Nanobody mutations against a VRR-NUC domain protein from Oscillospiraceae

A phenylalanine, the only aromatic residue of the site, lay in a loop near the C-terminus of the target, a VRR-NUC domain-containing protein from Oscillospiraceae. That loop, a neighbouring helix and the tail of the chain formed the surface facing the binder, a 112-residue nanobody. The structures described here, and every gain or loss in binding, came from computation and were not measured.

Target sequence, possibly a single domain of the protein: MGKYTPKRREDEEQAAVIAWADLQAAAWPALRNLYHVPNEGKRGRAAAGMAKAAGLRSGVPDLVLDFPAGAYHGLRIEMKVHPNRPTAAQRDWLHRLQDAGYLAAVCYSADAARTLITRYIHLKADERIQFAPECTRTGLPVLE

Starting nanobody: EVQLVESGGGLVQAGGSLRLSCVASGITISNSALAWYRQPPGNERDWVATIIYAILSYADSVKGRFTVSRDNAKNTLYLQMNSLEPEDTATYYCWDWNNQIWGQGTLVTVSS

Predicted structure:
């Protein structure tokens, strides 16, 4: 009976990114603006209704960096672990954020996410990250 | 064992274009942190470009003129060089960061 499902591993990878950012924030203050959007966990019908009325939305990217850099208004990352793929709702959120001027990406490991975040916070004015064409899917960067 | 083999170098006039190839064996190029370097005659090797995950980075001297790409089916890294200048004359090497392996290099000569 295994304890490690893809979803549990996703949570662990995502938590590793947050822990890393907390440690690096003294050197790179922009990382203080990195946070996780609360998961829409299991709720009873009444609690779920109140949460939705309060503005909780399914499919919102796991990690948010509220720090403008380069040509971008901010960074949004959906964390995944193989064999899971982003859901349709998750992809739709990433595309809308991209259209709105955010950098939106899918990362399959904490290391990929840390690499992207580090590159992002060091962008020069008006710079965009160049992504290899073979690593974009439906117009979204995917860091495997 | 990891092996990198560059090809595609040659003589080209200023303003011209050339595409270099780096065929890899012993690694999966899509998962690798790879770079292009160049060594001008009589000088040390200079960094040109890097690909790590999906992220591309370029030296200021080549931005806008050089483009890195990969063909995963052929396990090949490419360097497309446009608007070549005599200062681009060098032996070009690909480099694998994880295994710290160089290719043998391919000579590019840009004549004025």
């Amino acid at each position: 009976m295994g304890k490690y499902t893809p979803k549990r591993r996703e949570d662990e990878e995502q938590a590793a990114v947050i822990a890393w950012a907390d440690l690096q924030a003294a050197a790179w203050p922009a990382l203080r603006n990195l946070y996780h959007v609360p998961n829409e966990g299991k709720r009873g019908r009444a609690a779920a209704g109140m949460a939705k009325a309060a503005g909780l939305r399914s499919g919102v990217p796991d990690l948010v960096l509220d720090f403008p850099a380069g040509a971008y208004h901010g960074l949004r990352i959906e964390m995944k672990v193989h064999p899971n793929r982003p859901t349709a709702a998750q992809r739709d959120w990433l595309h809308r954020l991209q259209d709105a001027g955010y950098l939106a990406a899918v990362c399959y490991s904490a290391d990929a996410a840390r690499t992207l975040i580090t590159r992002y916070i060091h962008l020069k004015a008006d710079e965009r990250i160049q992504f290899a064409p073979e690593c974009t899917r439906t117009g979204l960067p995917v860091l495997e | 064992e990891v092996q990198l083999v560059e090809s595609g170098g040659g003589l080209v006039q200023a303003g011209g274009s050339l595409r270099l190839s780096c065929v890899a064996s012993g690694i999966t190029i899509s998962n690798s942190a790879l770079a292009w370097y160049r060594q001008p005659p009589g000088n040390e090797r200079d960094w040109v470009a890097t690909i790590i995950y999906a992220i591309l980075s370029y030296a200021d001297s080549v931005k806008g003129r050089f483009t890195v790409s990969r063909d995963n089916a052929k396990n090949t890294l490419y360097l497309q060089m446009n608007s070549l200048e005599p200062e681009d004359t060098a032996t070009y090497y690909c480099w694998d960061w994880n295994n710290q392996i160089w290719g043998q290099g391919t000579l590019v000569t840009v004549s004025s």

Residues were numbered sequentially along each chain, without an antibody numbering scheme. In the starting model, the nanobody's CDR2 made most of the contacts. Its I52 and Y53 lay against the target helix around T115, with Y53 also hydrogen bonding to target D111. Binder A54 and L56 formed backbone hydrogen bonds with target A132 and Q130, while I55, between them, nestled among target T115, L116, R119, I129, F131 and L143. Binder Y58 touched target Q130, and framework R70 made a salt bridge with target E134. Each trial was built on the best design so far, the current lead, and compared with it.

Trial 1 made the CDR1 mutation N31K, and computed binding went down. Binder N31 had no stable contact with the target, and the lysine variant could not be placed with confidence, so the contacts offered no explanation. The starting design remained the current lead.

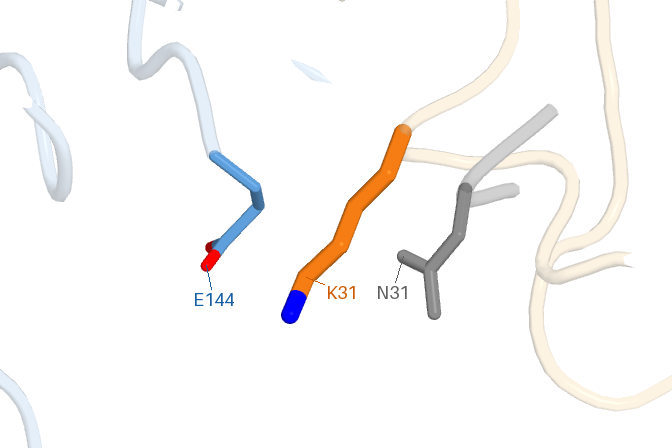
N31K near target E144, with the old side chain in gray, the new one in orange and the target residue in blue. Each close-up shows one of several predicted models, with close polar atoms joined by dashes; some don't hold up in repeat predictions, and the text doesn't count them.

In trial 2, A33H in CDR1 gave a better predicted binder. Neither alanine nor histidine engaged the target steadily, and elsewhere binder I52 lost its contact with target T115. Any benefit was presumably indirect, perhaps through the way the larger ring supported nearby binder loops. A33H was carried forward.

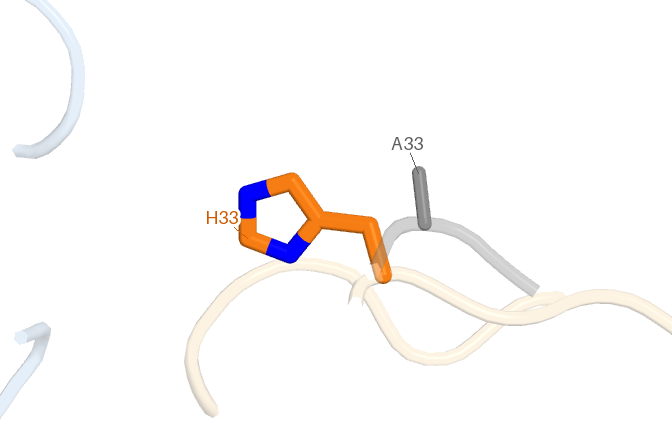
A33H, with no target residue close enough to be drawn.

Trial 3 tested I51N at the start of CDR2, which was far inferior by the score. The isoleucine had only grazed target A132 and E134, yet with asparagine there was no reliable model of the complex. A hydrophobic side chain here may have helped hold CDR2 in shape, a job poorly suited to a polar amide. I51 was retained.

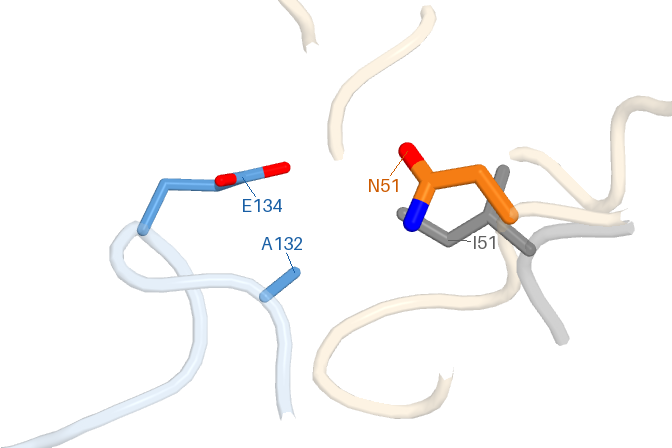
I51N, laid onto the earlier design's pose, with target A132 and E134.

With S57D in trial 4, computed binding went up. This CDR2 serine had made only glancing contact with target R119, whereas the aspartate formed a salt bridge with it. Binder I52 also regained its contact with target T115. The new negative charge sat near target E127, but the attraction to the arginine apparently outweighed any repulsion. S57D joined the current lead.

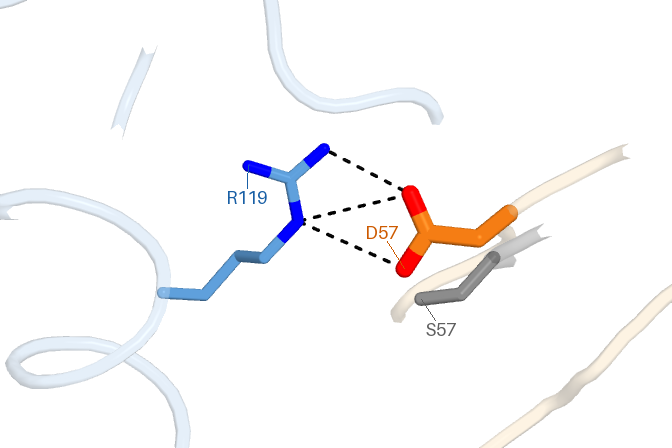
S57D beside target R119.

Trial 5 introduced Y53V in CDR2 and produced a poorer predicted binder. The tyrosine had spread across target D111, A112, T115, L143 and E144, hydrogen bonding to D111 and to the backbone of A112. Valine kept A112, T115 and L143, but made neither hydrogen bond and fell short of both acidic residues. Binder A54 also lost target L143, while framework S69 picked up target P133. The short side chain probably covered too little of this patch, and the mutation was dropped.

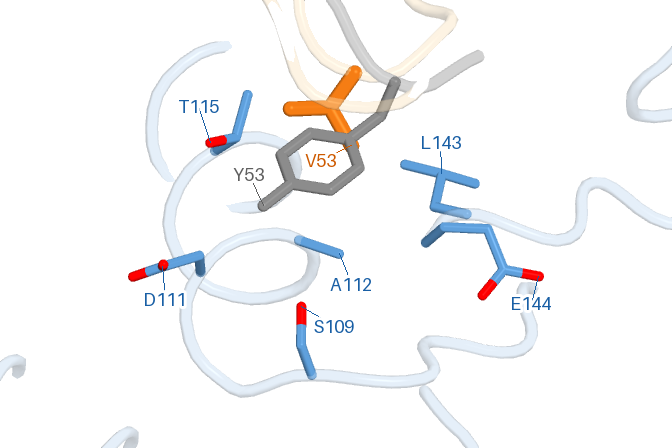
Y53V among target S109, D111, A112, T115, L143 and E144.

A54G, the CDR2 mutation in trial 6, was superior by the score. Glycine preserved the backbone hydrogen bond to target A132 but gave up the alanine's contacts with C135 and L143, and binder I55 no longer rested on target R119. Because a predicted gain came with less packing, the likely benefit lay in the backbone: glycine can adopt angles that strain other residues, and it needs very little room. This variant became the current lead.

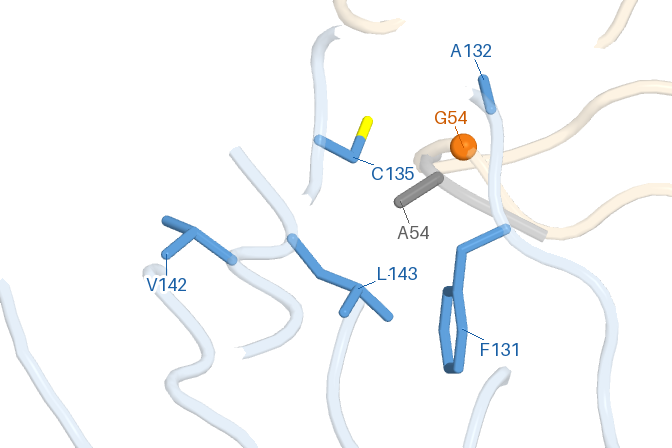
A54G with target F131, A132, C135, V142 and L143.

Trial 7 made I51L, and computed binding fell. Leucine brushed target A132 and E134 just as isoleucine had, but binder I52 and I55 both lost contact with target T115. Together with the asparagine result, this suggested that position 51 helped set the placement of its CDR2 neighbours, and that isoleucine's branched shape mattered as well as its hydrophobicity. The current lead kept I51.

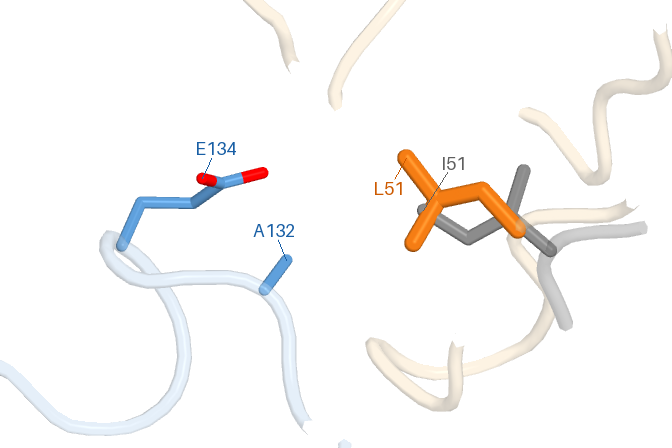
I51L next to target A132 and E134.

In trial 8, Y53Q made a much poorer predicted binder. Glutamine touched only target T115, losing the hydrogen bond to D111 and the packing against D111, A112, L143 and E144. Although an amide can form hydrogen bonds, this flexible side chain apparently could not stand in for a broad, rigid ring. It was not kept.

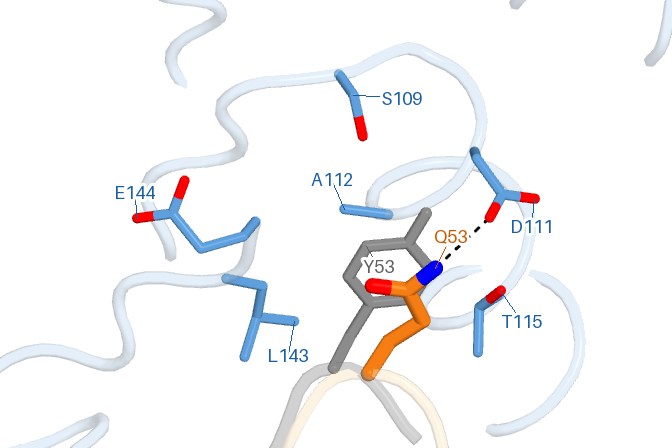
Y53Q with target S109, D111, A112, T115, L143 and E144.

Computed binding went down sharply with G54I in trial 9. Glycine had been hydrogen bonded through its backbone to target A132, while the isoleucine variant yielded no trustworthy pose. A bulky, beta-branched residue plausibly crowded the target loop or restricted the CDR2 backbone, though no contacts were available to confirm either idea. G54 stayed.

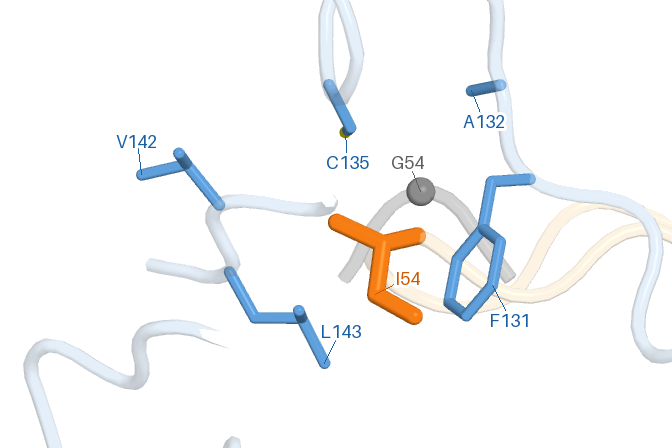
G54I with target F131, A132, C135, V142 and L143.

Trial 10 tried Y53L, which was greatly inferior by the score. Leucine lay against target D111 and T115, but it could not hydrogen bond to D111 and missed A112, L143 and E144. As with valine, hydrophobicity alone seemed insufficient for a patch that combined nonpolar surface with acidic side chains. The current lead was unchanged.

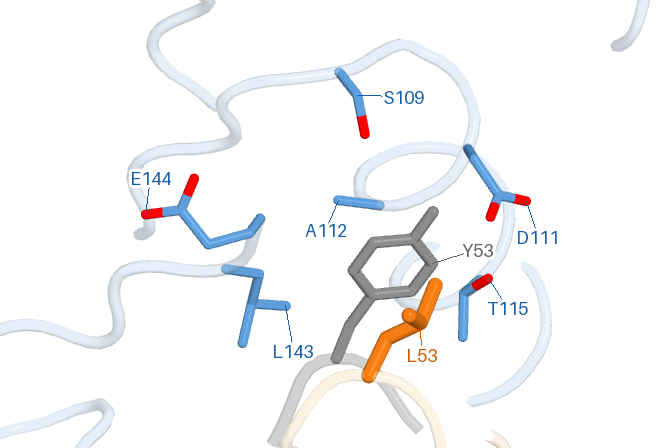
Y53L facing target S109, D111, A112, T115, L143 and E144.

For Y53W in trial 11, computed binding went down. Tryptophan covered the same target residues as tyrosine, but lacked the hydrogen bond to D111. Elsewhere, binder I52 lost target T115, and binder D57 was no longer close to target E127. An aromatic ring thus preserved the packing, while tyrosine's hydroxyl or its more compact shape probably supplied something extra. Tyrosine was retained.

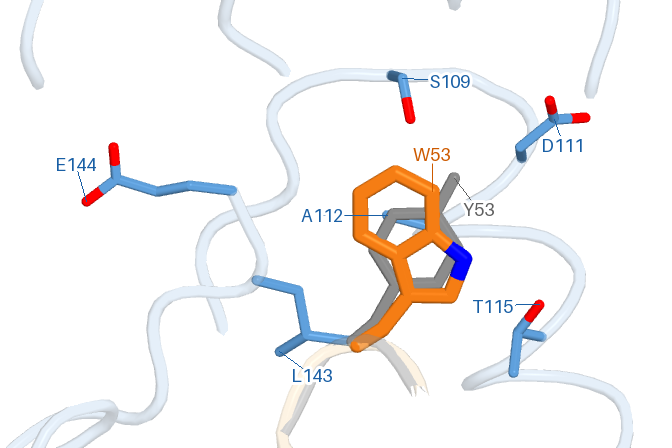
Y53W against target S109, D111, A112, T115, L143 and E144.

Trial 12 introduced G54M and gave a far poorer predicted binder. Methionine kept the backbone hydrogen bond to target A132 and added packing against A132, E134 and C135, but binder I52 and I55 both came away from target T115. Making room for the long side chain may have shifted CDR2 off the helix, at a cost the new contacts did not repay. The mutation was discarded.

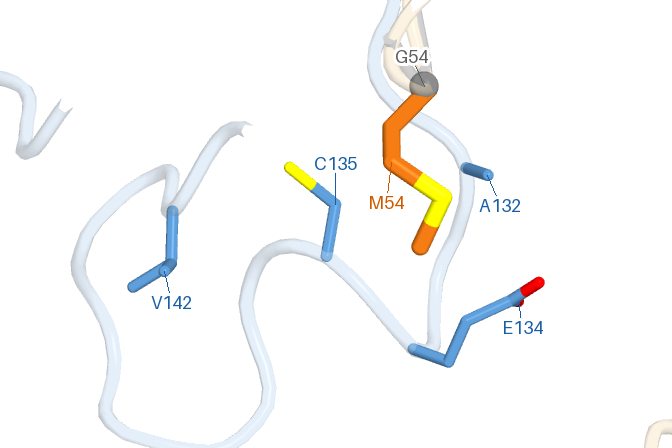
G54M with target A132, E134, C135 and V142.

Trial 13 combined T28I + N31K + W97K, and computed binding went up. None of these positions, the first two in CDR1 and the third in CDR3, held a steady contact with the target before or after, leaving the gain unexplained. N31K alone had lowered computed binding in the starting design, but both its background and its companions differed here, so no single mutation could be credited. All three entered the current lead.

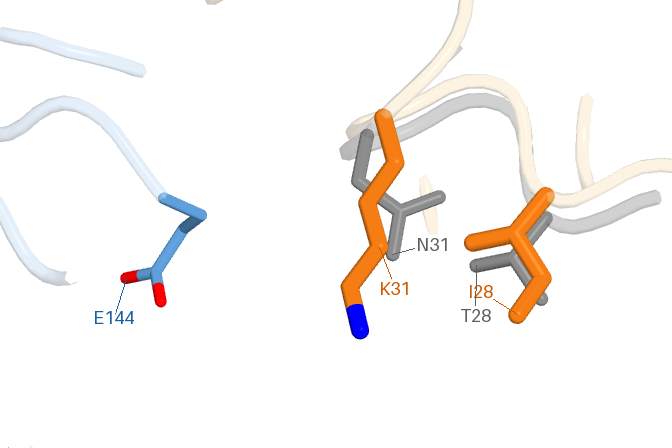
T28I and N31K, with target E144.

In trial 14, L56V in CDR2 was far superior by the score. Valine maintained the backbone hydrogen bond to target Q130 and the packing on A132, while shedding leucine's packing on Q130 and F131. Framework T67 gained a contact with target P133, binder Y53 lost target L143, and binder R70 stopped packing against target E134 but kept the salt bridge. Valine favors an extended backbone, so it may have steadied the strand-like pairing with the target loop, or its smaller size may have let the nanobody settle differently. L56V was carried forward.

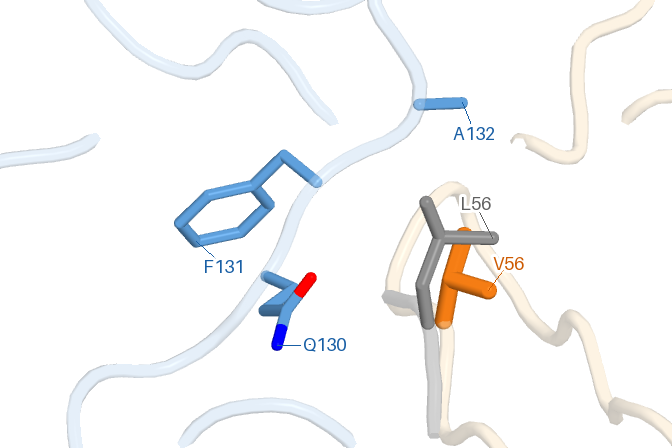
L56V alongside target Q130, F131 and A132.

Trial 15 made Y53L + G54A + D57N in CDR2, and computed binding dropped steeply. Leucine touched target D111 and T115 but lost A112 and E144. Alanine kept the backbone bond to target A132 and added contact with C135, while asparagine replaced the salt bridge to target R119 with a hydrogen bond and removed the like-charge pairing with E127. Binder I55 gained target R119 but lost L143, and binder I52 lost target T115. Earlier single mutations had favored tyrosine over leucine and glycine over alanine, so both probably contributed, while the effect of D57N could not be separated. The set was not adopted.

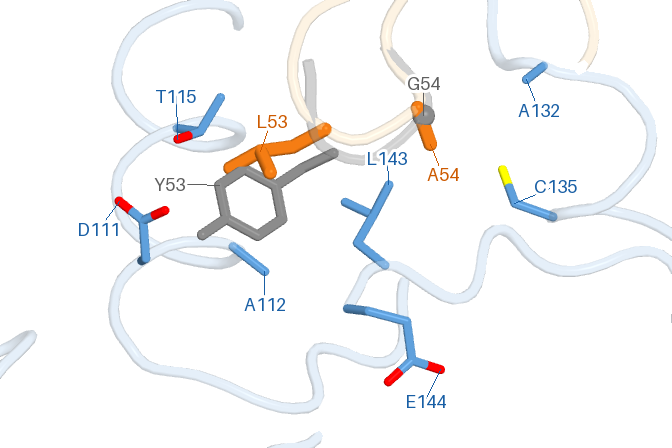
Y53L and G54A with target D111, A112, T115, A132, C135, L143 and E144.

The best design overall came from trial 14 and carried T28I + N31K + A33H + A54G + L56V + S57D + W97K. It was a far better predicted binder than the starting nanobody, with a confidently modelled interface.

Final sequence: EVQLVESGGGLVQAGGSLRLSCVASGIIISKSHLAWYRQPPGNERDWVATIIYGIVDYADSVKGRFTVSRDNAKNTLYLQMNSLEPEDTATYYCWDKNNQIWGQGTLVTVSS

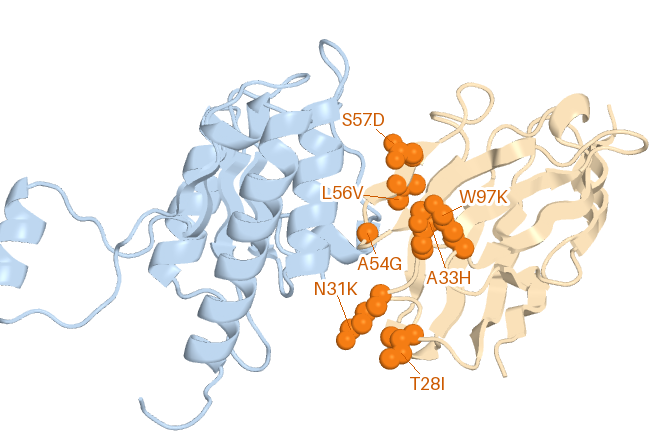
The final complex, with the target in pale blue, the binder in pale orange and the side chains that differ from the start as orange spheres.

For this target, the predictions favored a CDR2 that paired its backbone with target Q130 and A132, using glycine at binder position 54 and a compact valine at 56. Binder I55 filled the largely hydrophobic patch of target T115, L116, I129, F131 and L143, with I52 also on T115, although neither position was varied. Position 53 did best with tyrosine spanning target D111, A112, T115 and E144, even though its hydrogen bond to D111 was absent from the final model. Position 57 favored an aspartate opposite target R119. At the edge, framework T67 and S69 rested on target P133, and R70 paired with E134. The predictions argued against bulk at 54, against smaller side chains or tryptophan at 53, and against exchanging I51 for asparagine or leucine.